Reshaping a minibinder against an ASCH domain protein

Our target is an ASCH domain-containing protein from Actinomycetota: MPSSRSLEDLFADRPDLTGTAVAEIAFPGELRERLIAAYLDGTKTAGSSLLLEYEIADEPLPVPGDRSIMVDSQRRPVALLTVSAVDVVPMDEVDLRIAVGEGEGFASVDQWRAAHMEFWTSDDFRDEIGDPAFTPADDAPVVVEWVELGETF

Our starting binder has 68 residues: MFFPETKFMLFAMYIRYLISKRTSDPEELRRLLESFYEFLEENGLDIKNMSLDELEAWVEEFLEEVSQ

Structure prediction before any mutation:
Amino acid sequence: MPSSRSLEDLFADRPDLTGTAVAEIAFPGELRERLIAAYLDGTKTAGSSLLLEYEIADEPLPVPGDRSIMVDSQRRPVALLTVSAVDVVPMDEVDLRIAVGEGEGFASVDQWRAAHMEFWTSDDFRDEIGDPAFTPADDAPVVVEWVELGETF
Amino acid sequence: MFFPETKFMLFAMYIRYLISKRTSDPEELRRLLESFYEFLEENGLDIKNMSLDELEAWVEEFLEEVSQ
Repeated sequence: MPSSRSLEDLFADRPDLTGTAVAEIAFPGELRERLIAAYLDGTKTAGSSLLLEYEIADEPLPVPGDRSIMVDSQRRPVALLTVSAVDVVPMDEVDLRIAVGEGEGFASVDQWRAAHMEFWTSDDFRDEIGDPAFTPADDAPVVVEWVELGETF
Repeated sequence: MFFPETKFMLFAMYIRYLISKRTSDPEELRRLLESFYEFLEENGLDIKNMSLDELEAWVEEFLEEVSQ
């Protein structure tokens, strides 16, 4: 049975982990728990973002070796995640390896693209980037973050 | 429902999600969002330094202030 240990308790037991970034994946709730399960069972090894998102946020791209503590919906530590590779590819060059690696059950690149286009053209996404008619170009740069599951807690 | 991989976009969309519970009027939502970002600036708060729980607490405090 996994520990229900808090982050505070983890850091007390593992001071070497103090200062490690905390990864909150999606909003807390059903989606977060499903994505965590996909990381834990090995089906999720990648995530995709538009490069535009990093530019708007003025955030650096992740680099191989970057490490984070993935937390559940109650902010309890679940596992370490380590970035193993970062690729920047045009959206029309996303392949099946990337699509399958998302761990969301995509069986084709078309399914990957349809789901991501739905998100990237959603009203919420468009509002946040300040462009109510936004549609990514076919060659829009996509940042693919490859992730390895590490120690589980 | 999909969510962004970047912290900034995840948090920005979470703010929108939380405030949208207070109003169905798109113009009021836009005004509240603008006011919330001003509230963050006035209080010297940076969402990059928060957890989603902390962010939610600040959104709740802001909404109490604007409701009188």

The binder lays its opening loop and first helix across a mixed site. The target offers nonpolar side chains at Ala26, Phe27, Phe119 and Phe125, and acidic ones at Glu24, Glu104, Asp124, Asp127 and Glu128. Every structure and outcome here is a computational prediction, judged at the interface, rather than a measurement. Each candidate is compared with the parent, the best design so far. Substituted residues always belong to the binder, and the partners they touch to the target.

1. We begin with Phe3Asp/Ala12Ile. Loop residue Phe3 rests on the target's Ala26 and Leu31, and Ala12, in the first helix, on Glu128. The variant is predicted to bind far more weakly than the parent. It has no reliable pose, so we can only infer a cause: aspartate may suit those nonpolar neighbours poorly, or isoleucine may crowd Glu128.

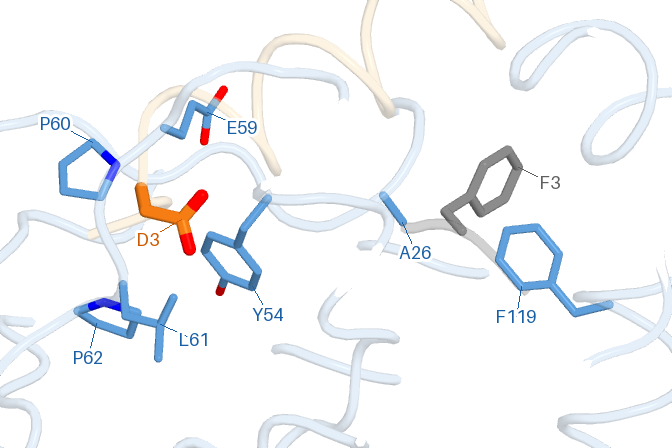
Phe3Asp overlaid on the parent's pose near Ala26 and Phe119, with the old side chain gray, the new one orange and target residues blue. In every panel, a dashed line is a polar contact in that particular model; some don't hold up in repeat predictions, and the text doesn't count them.

2. In Tyr14Pro/Arg16His, the helix gives up a ring lying against Phe27 and Pro28, and an arginine forming salt bridges with Asp127 and Glu128. The binder's modelled grip loosens greatly, and its placement becomes uncertain. Proline tends to break helices, and histidine is short and mostly uncharged, so either could be responsible.

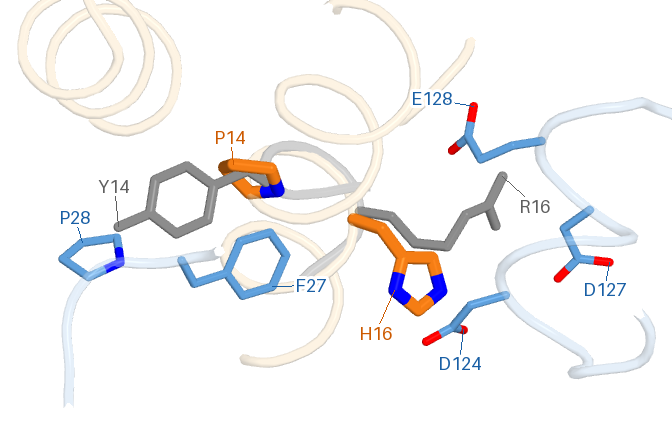
Tyr14Pro/Arg16His on the parent's pose, with Phe27, Pro28, Asp127 and Glu128.

3. Pro4Arg/Tyr14Phe/Arg16Asn/Ser51Asp changes the same two helix positions, along with Pro4, which touches Phe119, and Ser51, which touches Arg75. Predicted binding strength shrinks sharply. No dependable complex emerges; losing the positive charge opposite the target's acidic helix is one plausible cause.

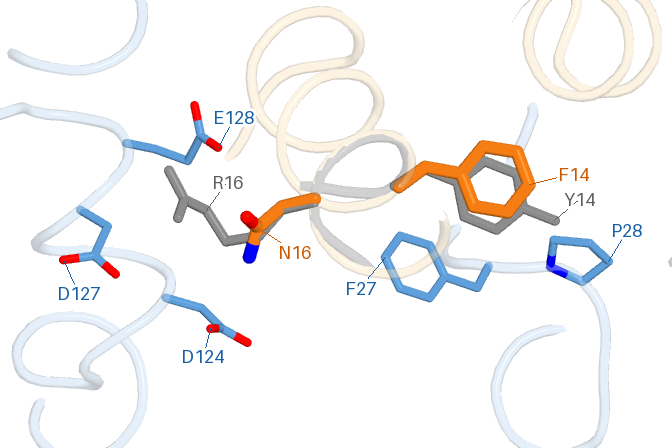
Tyr14Phe and Arg16Asn on the parent's pose, near Phe27, Asp127 and Glu128.

4. Phe2Leu/Pro4Glu alters the opening loop, where Phe2 nestles among Glu104, Phe106, Ala115, His116 and Phe119, and Pro4 also meets Phe119. Expected binding is much worse than the parent's, with no settled position on the target. Glutamate may be the trouble, removing proline's stiffness and bringing charge beside an aromatic ring.

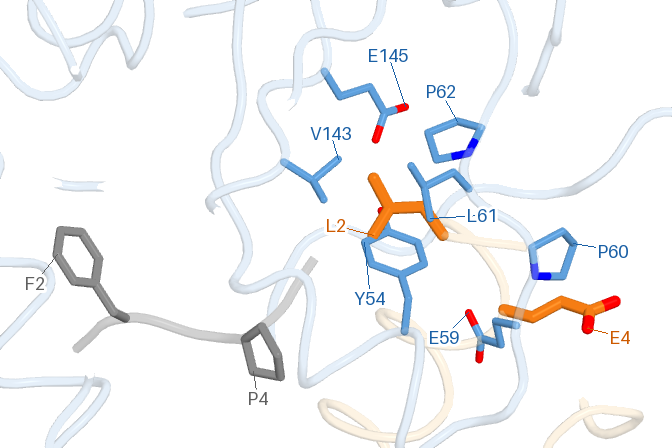
Phe2Leu/Pro4Glu on the parent's pose, with Tyr54, Glu59 and Pro62.

5. With Met13Gln/Leu52Ala, we replace a methionine lying on Phe119 and Asp124, and a third-helix leucine that touches Glu24 and shares a backbone hydrogen bond with it. The computed complex appears far less stable, and its geometry is unresolved. Both substitutions remove nonpolar surface, which may explain the loss.

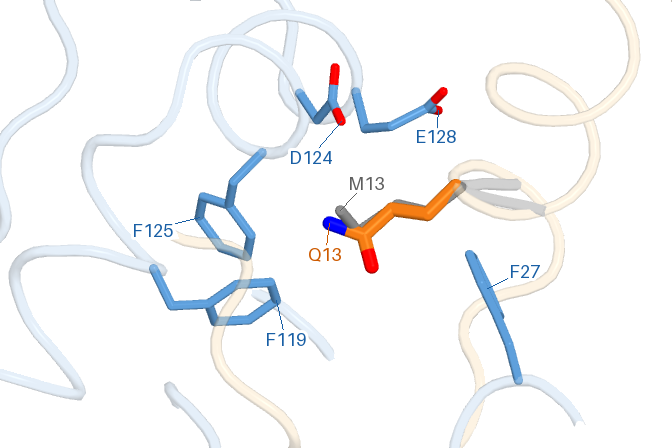
Met13Gln on the parent's pose, among Phe119, Asp124 and Phe125.

6. Met13Ala/Lys48Pro revisits that methionine and replaces a loop lysine that hydrogen-bonds to the backbone of Ala57. We get a much weaker predicted binder, without a trustworthy pose. Alanine probably leaves a gap over Phe119, and proline cannot donate the lysine's hydrogen bond.

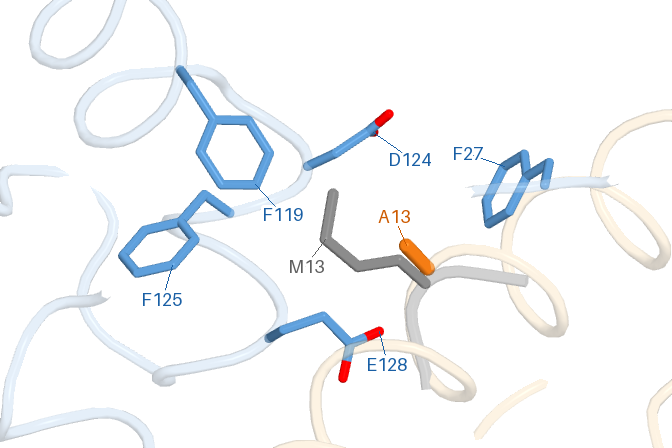
Met13Ala on the parent's pose, facing Phe119, Asp124 and Phe125.

7. Next comes Phe2Arg/Phe3Leu/Tyr14Phe/Ser51Asp. The old residues meet, respectively, the pocket around His116, Ala26 and Leu31, Phe27 and Pro28, and Arg75. The predicted grip loosens. Arg2 forms a salt bridge with Glu104 and Asp51 with Arg75, but Arg2 loses Phe106 and Ala115, Leu3 trades Leu31 for Phe27, and Phe14 loses Pro28. Perhaps the new charge pairs, which compete with water, do not repay the lost packing.

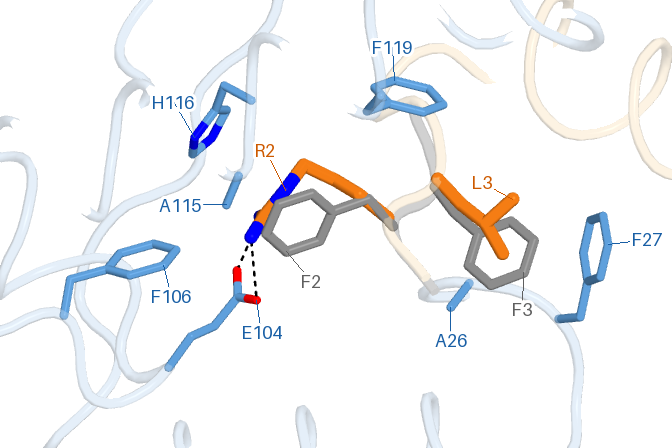
Phe2Arg and Phe3Leu with Ala26, Phe27, Glu104 and His116.

8. Phe2Val/Lys48Arg replaces the ring beside Glu104 and His116, and the lysine bonded to Ala57. Modelled binding strength grows, and this candidate becomes the parent. Val2 keeps Ala115, His116 and Phe119, Arg48 keeps the hydrogen bond, and the binder's Met1 gains a backbone hydrogen bond to Glu104. A compact valine may let the chain's tip settle closer, although we cannot separate its effect from the arginine's.

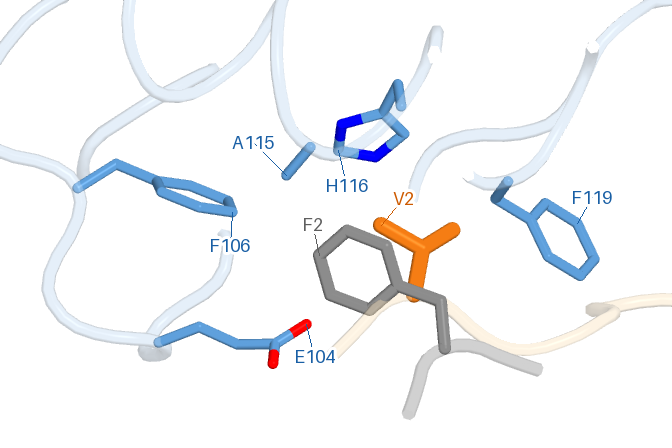
Phe2Val beside Glu104, Ala115, His116 and Phe119.

9. Consider Glu5Asp/Leu10Ala/Ala12Gly/Arg16Asn. Glu5 lies on Gly47 and Ser49, near the like-charged Glu145; Leu10 covers Ala26 and Phe27; Ala12 and Arg16 face the acidic helix around Glu128. Computed binding falls far below the parent's, and no clear pose remains. Shorter side chains probably surrender packing and salt bridges, while glycine may loosen the helix.

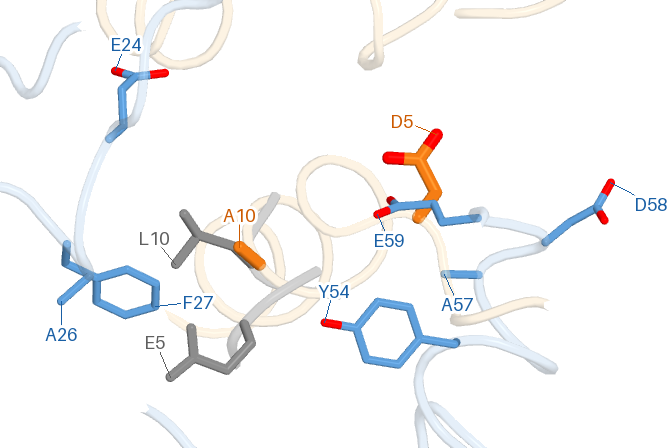
Glu5Asp and Leu10Ala on the parent's pose, with Ala26, Phe27 and Tyr54.

10. In Phe3Val/Lys7Arg/Phe11Leu/Ser51Lys, Phe3 starts against Ile25, Ala26 and Leu35, Lys7 has a backbone hydrogen bond to Glu59, Phe11 grazes Glu24, and Ser51 touches Arg75. The predicted complex looks much less stable. Val3 exchanges Ile25 for Leu31, Arg7 keeps the bond, and Leu11 has no lasting partner. Lys51 sits close to the target's Arg75, making repulsion between positive charges a likely contributor.

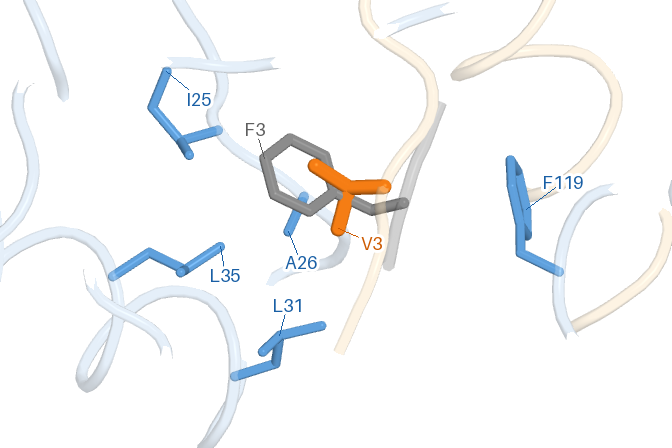
Phe3Val with Ile25, Ala26, Leu31 and Leu35.

11. Glu5Leu/Leu10Met changes the residue on Gly47 and Ser49 and the one over Ala26 and Phe27. This variant is expected to bind more weakly. Yet Leu5 adds Ser48 and removes the like charge near Glu145, and Met10 adds Glu24. These contacts do not explain the decline, though leucine may be a poor match for polar serines.

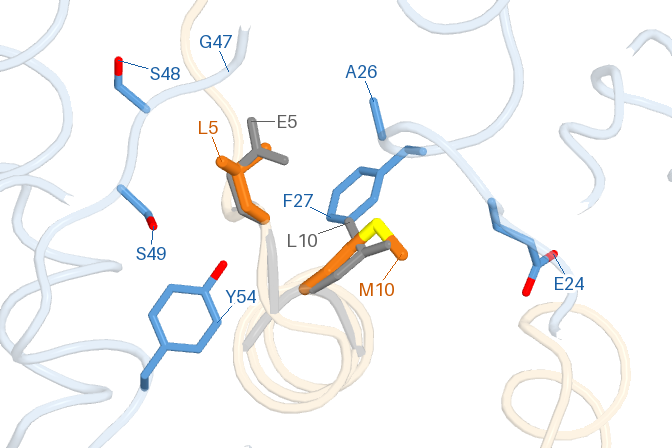
Glu5Leu/Leu10Met with Glu24, Phe27, Ser48 and Ser49.

12. Thr6Ala/Leu10Asn replaces a loop threonine resting on Glu53 and Tyr54, and again the leucine over Ala26 and Phe27. The modelled hold slackens greatly, leaving the binder without a convincing placement. Alanine offers Tyr54 less surface, and asparagine is probably too short and polar to cover Phe27.

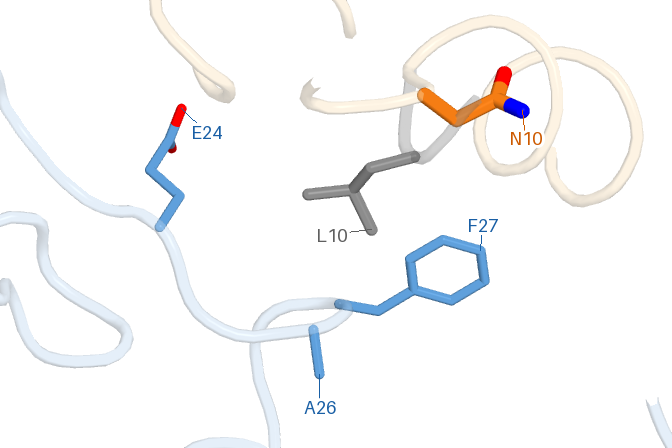
Leu10Asn on the parent's pose, near Glu24, Ala26 and Phe27.

13. Now take Phe3Trp/Phe8Val/Met9Tyr/Arg48Tyr. Phe3 lies by Ala26, Phe8 touches Ala57 and has a backbone hydrogen bond to Glu59, Met9 meets Phe125 and Glu128, and Arg48 bonds to Ala57's backbone. Predicted strength drops steeply. With no credible structure we cannot assign blame, but tryptophan may crowd the loop, and both of these contacts with Ala57 are at risk.

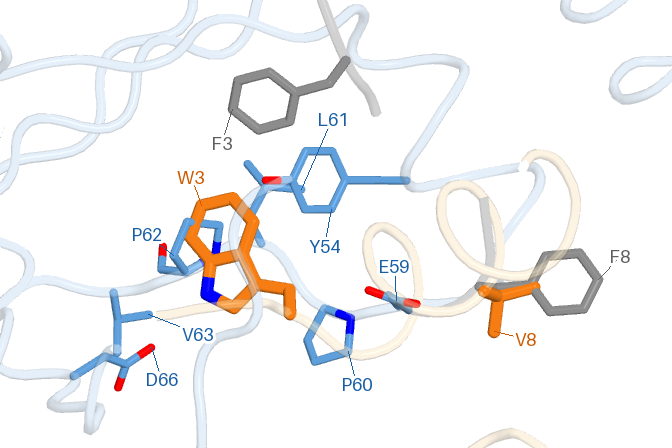
Phe3Trp and Phe8Val on the parent's pose, with Tyr54, Glu59 and Pro60.

14. Phe3Arg/Phe8Leu/Phe11Tyr/Arg16Ser alters the rings by Ala26, Ala57 and Glu24, and the arginine paired with Asp127 and Glu128. Binding is computed to be far poorer than the parent's, and the pose is undetermined. Serine cannot make those salt bridges, and arginine probably fits badly among position 3's nonpolar neighbours.

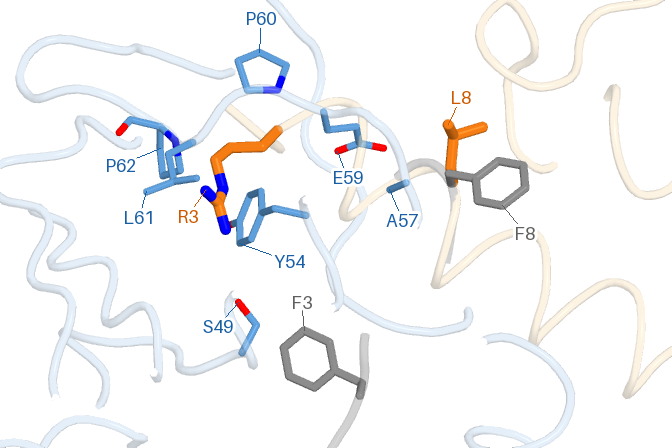
Phe3Arg and Phe8Leu on the parent's pose, with Tyr54, Ala57 and Glu59.

15. Phe3Tyr/Leu10Arg/Met13Phe/Arg16Lys involves two residues on Ala26, the methionine on Phe119 and Asp124, and the salt-bridging arginine. The modelled complex appears less stable. Tyr3 adds Leu31, Arg10 hydrogen-bonds to Glu24's backbone, Phe13 adds Phe125 and Glu128, and Lys16 pairs with Asp124 and Asp127, giving up Glu128. Meanwhile the binder's Glu5 leaves Gly47 and its Tyr17 leaves Phe27, so the added bulk may displace neighbouring contacts.

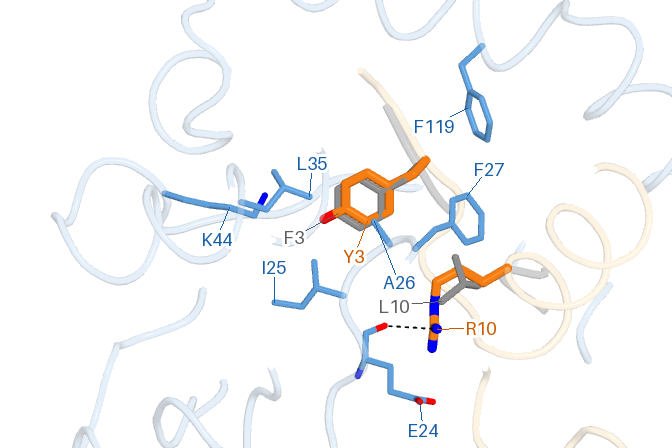
Phe3Tyr and Leu10Arg with Glu24, Ala26, Phe27 and Leu35.

16. Thr6Phe/Tyr14Arg replaces the threonine on Glu53 and Tyr54 and the tyrosine on Phe27 and Pro28. The prediction is for much weaker binding, with no well-defined arrangement. Phenylalanine may be too large for the threonine's space, and arginine lacks the ring that covered Phe27.

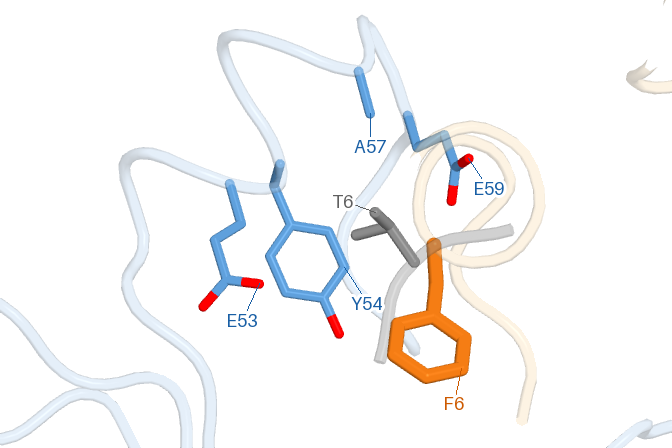
Thr6Phe on the parent's pose, beside Glu53, Tyr54 and Ala57.

17. In Met1Leu/Leu10Asn/Ala12Lys/Arg16Lys, Met1 begins on Leu31 with its backbone bond to Glu104, Leu10 on Ala26 and Phe27, and Ala12 and Arg16 against Glu128. The expected grip loosens greatly, and the binder finds no assured position. Offering the acidic helix more positive charge seems insufficient, perhaps because asparagine again leaves Phe27 poorly covered.

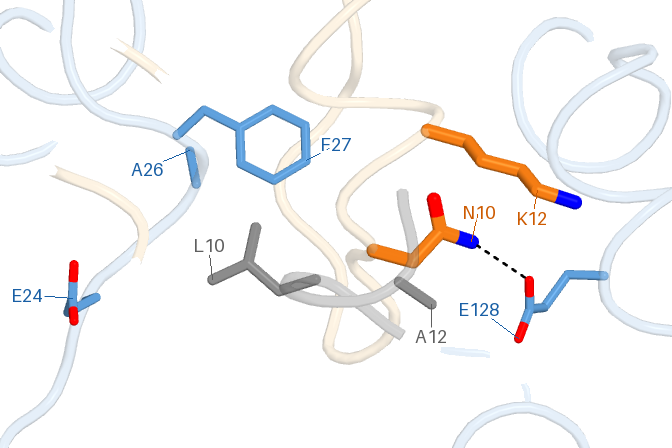
Leu10Asn and Ala12Lys with Glu24, Ala26, Phe27 and Glu128.

18. Thr6Pro/Leu10Lys changes the loop residue on Glu53 and Tyr54 and the helix residue on Ala26 and Phe27. Predicted binding strengthens, and both substitutions enter the parent. Each keeps those partners, and Lys10 adds a hydrogen bond to Glu24's backbone. Elsewhere the binder gains contacts with Ser48, Phe125 and Glu128, while its Phe3 leaves Ile25, Phe8 leaves Ala57 and Ser51 leaves Arg75. Proline may steady the entry to the helix, and lysine combines a nonpolar stem with a bonding tip. Arg10 made that bond in a candidate that lost ground, so the bond alone guarantees nothing.

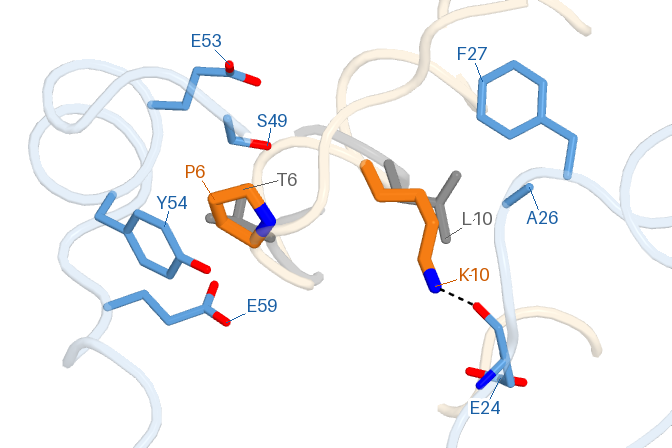
Thr6Pro/Leu10Lys with Glu24, Phe27, Glu53 and Tyr54.

19. We turn to Met1Gln/Phe3Val/Glu5Gln/Met9Phe. Met1 meets Leu31 and Glu104, and Phe3 meets Ala26 and Leu35. Glu5 runs along Gly47 to Ser49, near the acidic Glu102 and Glu145, while Met9 touches Glu53, Ile56, Phe125 and Glu128. Computed binding is better than the parent's, and these substitutions are kept. Gln1 preserves its contacts, Val3 trades Leu35 for Phe27, and Phe9 adds Ile129, though the binder's Ala12 leaves Glu128. Gln5 keeps its backbone hydrogen bond to Ser49 and sheds the charge. Less repulsion and fuller packing plausibly help, but no substitution is isolated, and Val3 also appeared in candidate 10.

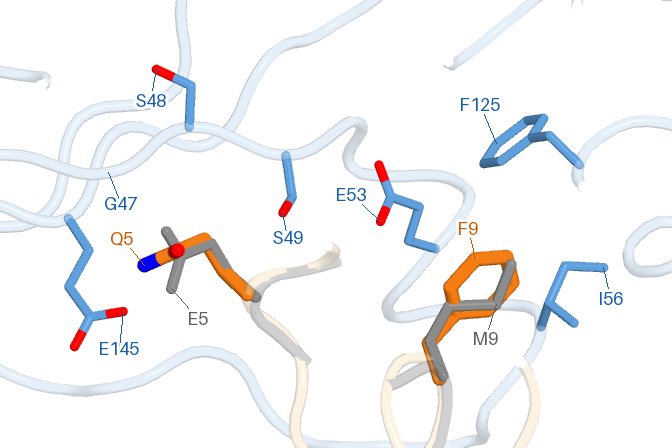
Glu5Gln and Met9Phe with Ser49, Ile56, Phe125 and Glu145.

That last candidate is the best overall, with a confidently modelled interface and far better predicted binding than the start. It carries Met1Gln/Phe2Val/Phe3Val/Glu5Gln/Thr6Pro/Met9Phe/Leu10Lys/Lys48Arg.

Its sequence is: QVVPQPKFFKFAMYIRYLISKRTSDPEELRRLLESFYEFLEENGLDIRNMSLDELEAWVEEFLEEVSQ

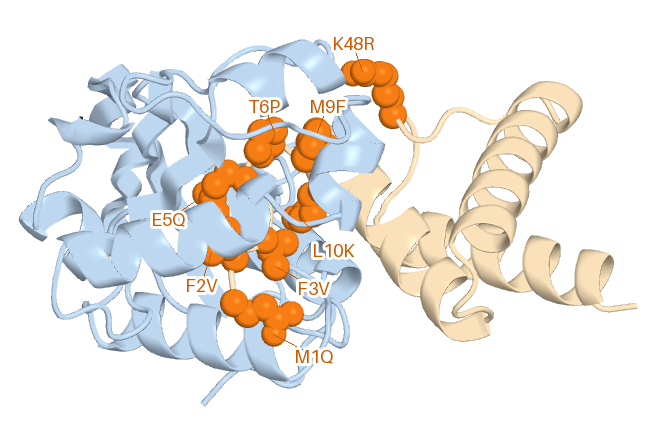
The final complex, with the target pale blue, the binder pale orange and side chains that differ from the start as orange spheres.

So what does this target want? Substitutions always came in groups, so the lessons are inferences. In the binder's opening loop, the predictions favor compact nonpolar residues: valines at 2 and 3, against the target's Phe119 and Phe27 respectively, and prolines at 4 and 6. Position 5 appears to suit a neutral polar side chain, given the acids nearby. Backbone hydrogen bonds to the target's Glu104, Ser49 and Glu59 help locate this end of the binder.

Along the first helix, they favor phenylalanine at 9 against Phe125 and Ile129, lysine at 10 reaching over Phe27 to Glu24, methionine at 13 on Phe119, and tyrosines at 14 and 17 on Phe27. Arginine at 16 serves Asp127 and Glu128, and every candidate replacing it fares worse, even with lysine. Farther along, a long hydrogen-bond donor at 48 meets the backbone of Ala57.

The predictions argue against charge at binder position 3, short side chains at 10 and 13, proline within the helix, and a positive residue facing the target's Arg75. They also caution against judging a design by added contacts alone, since several candidates gain partners and still lose predicted affinity.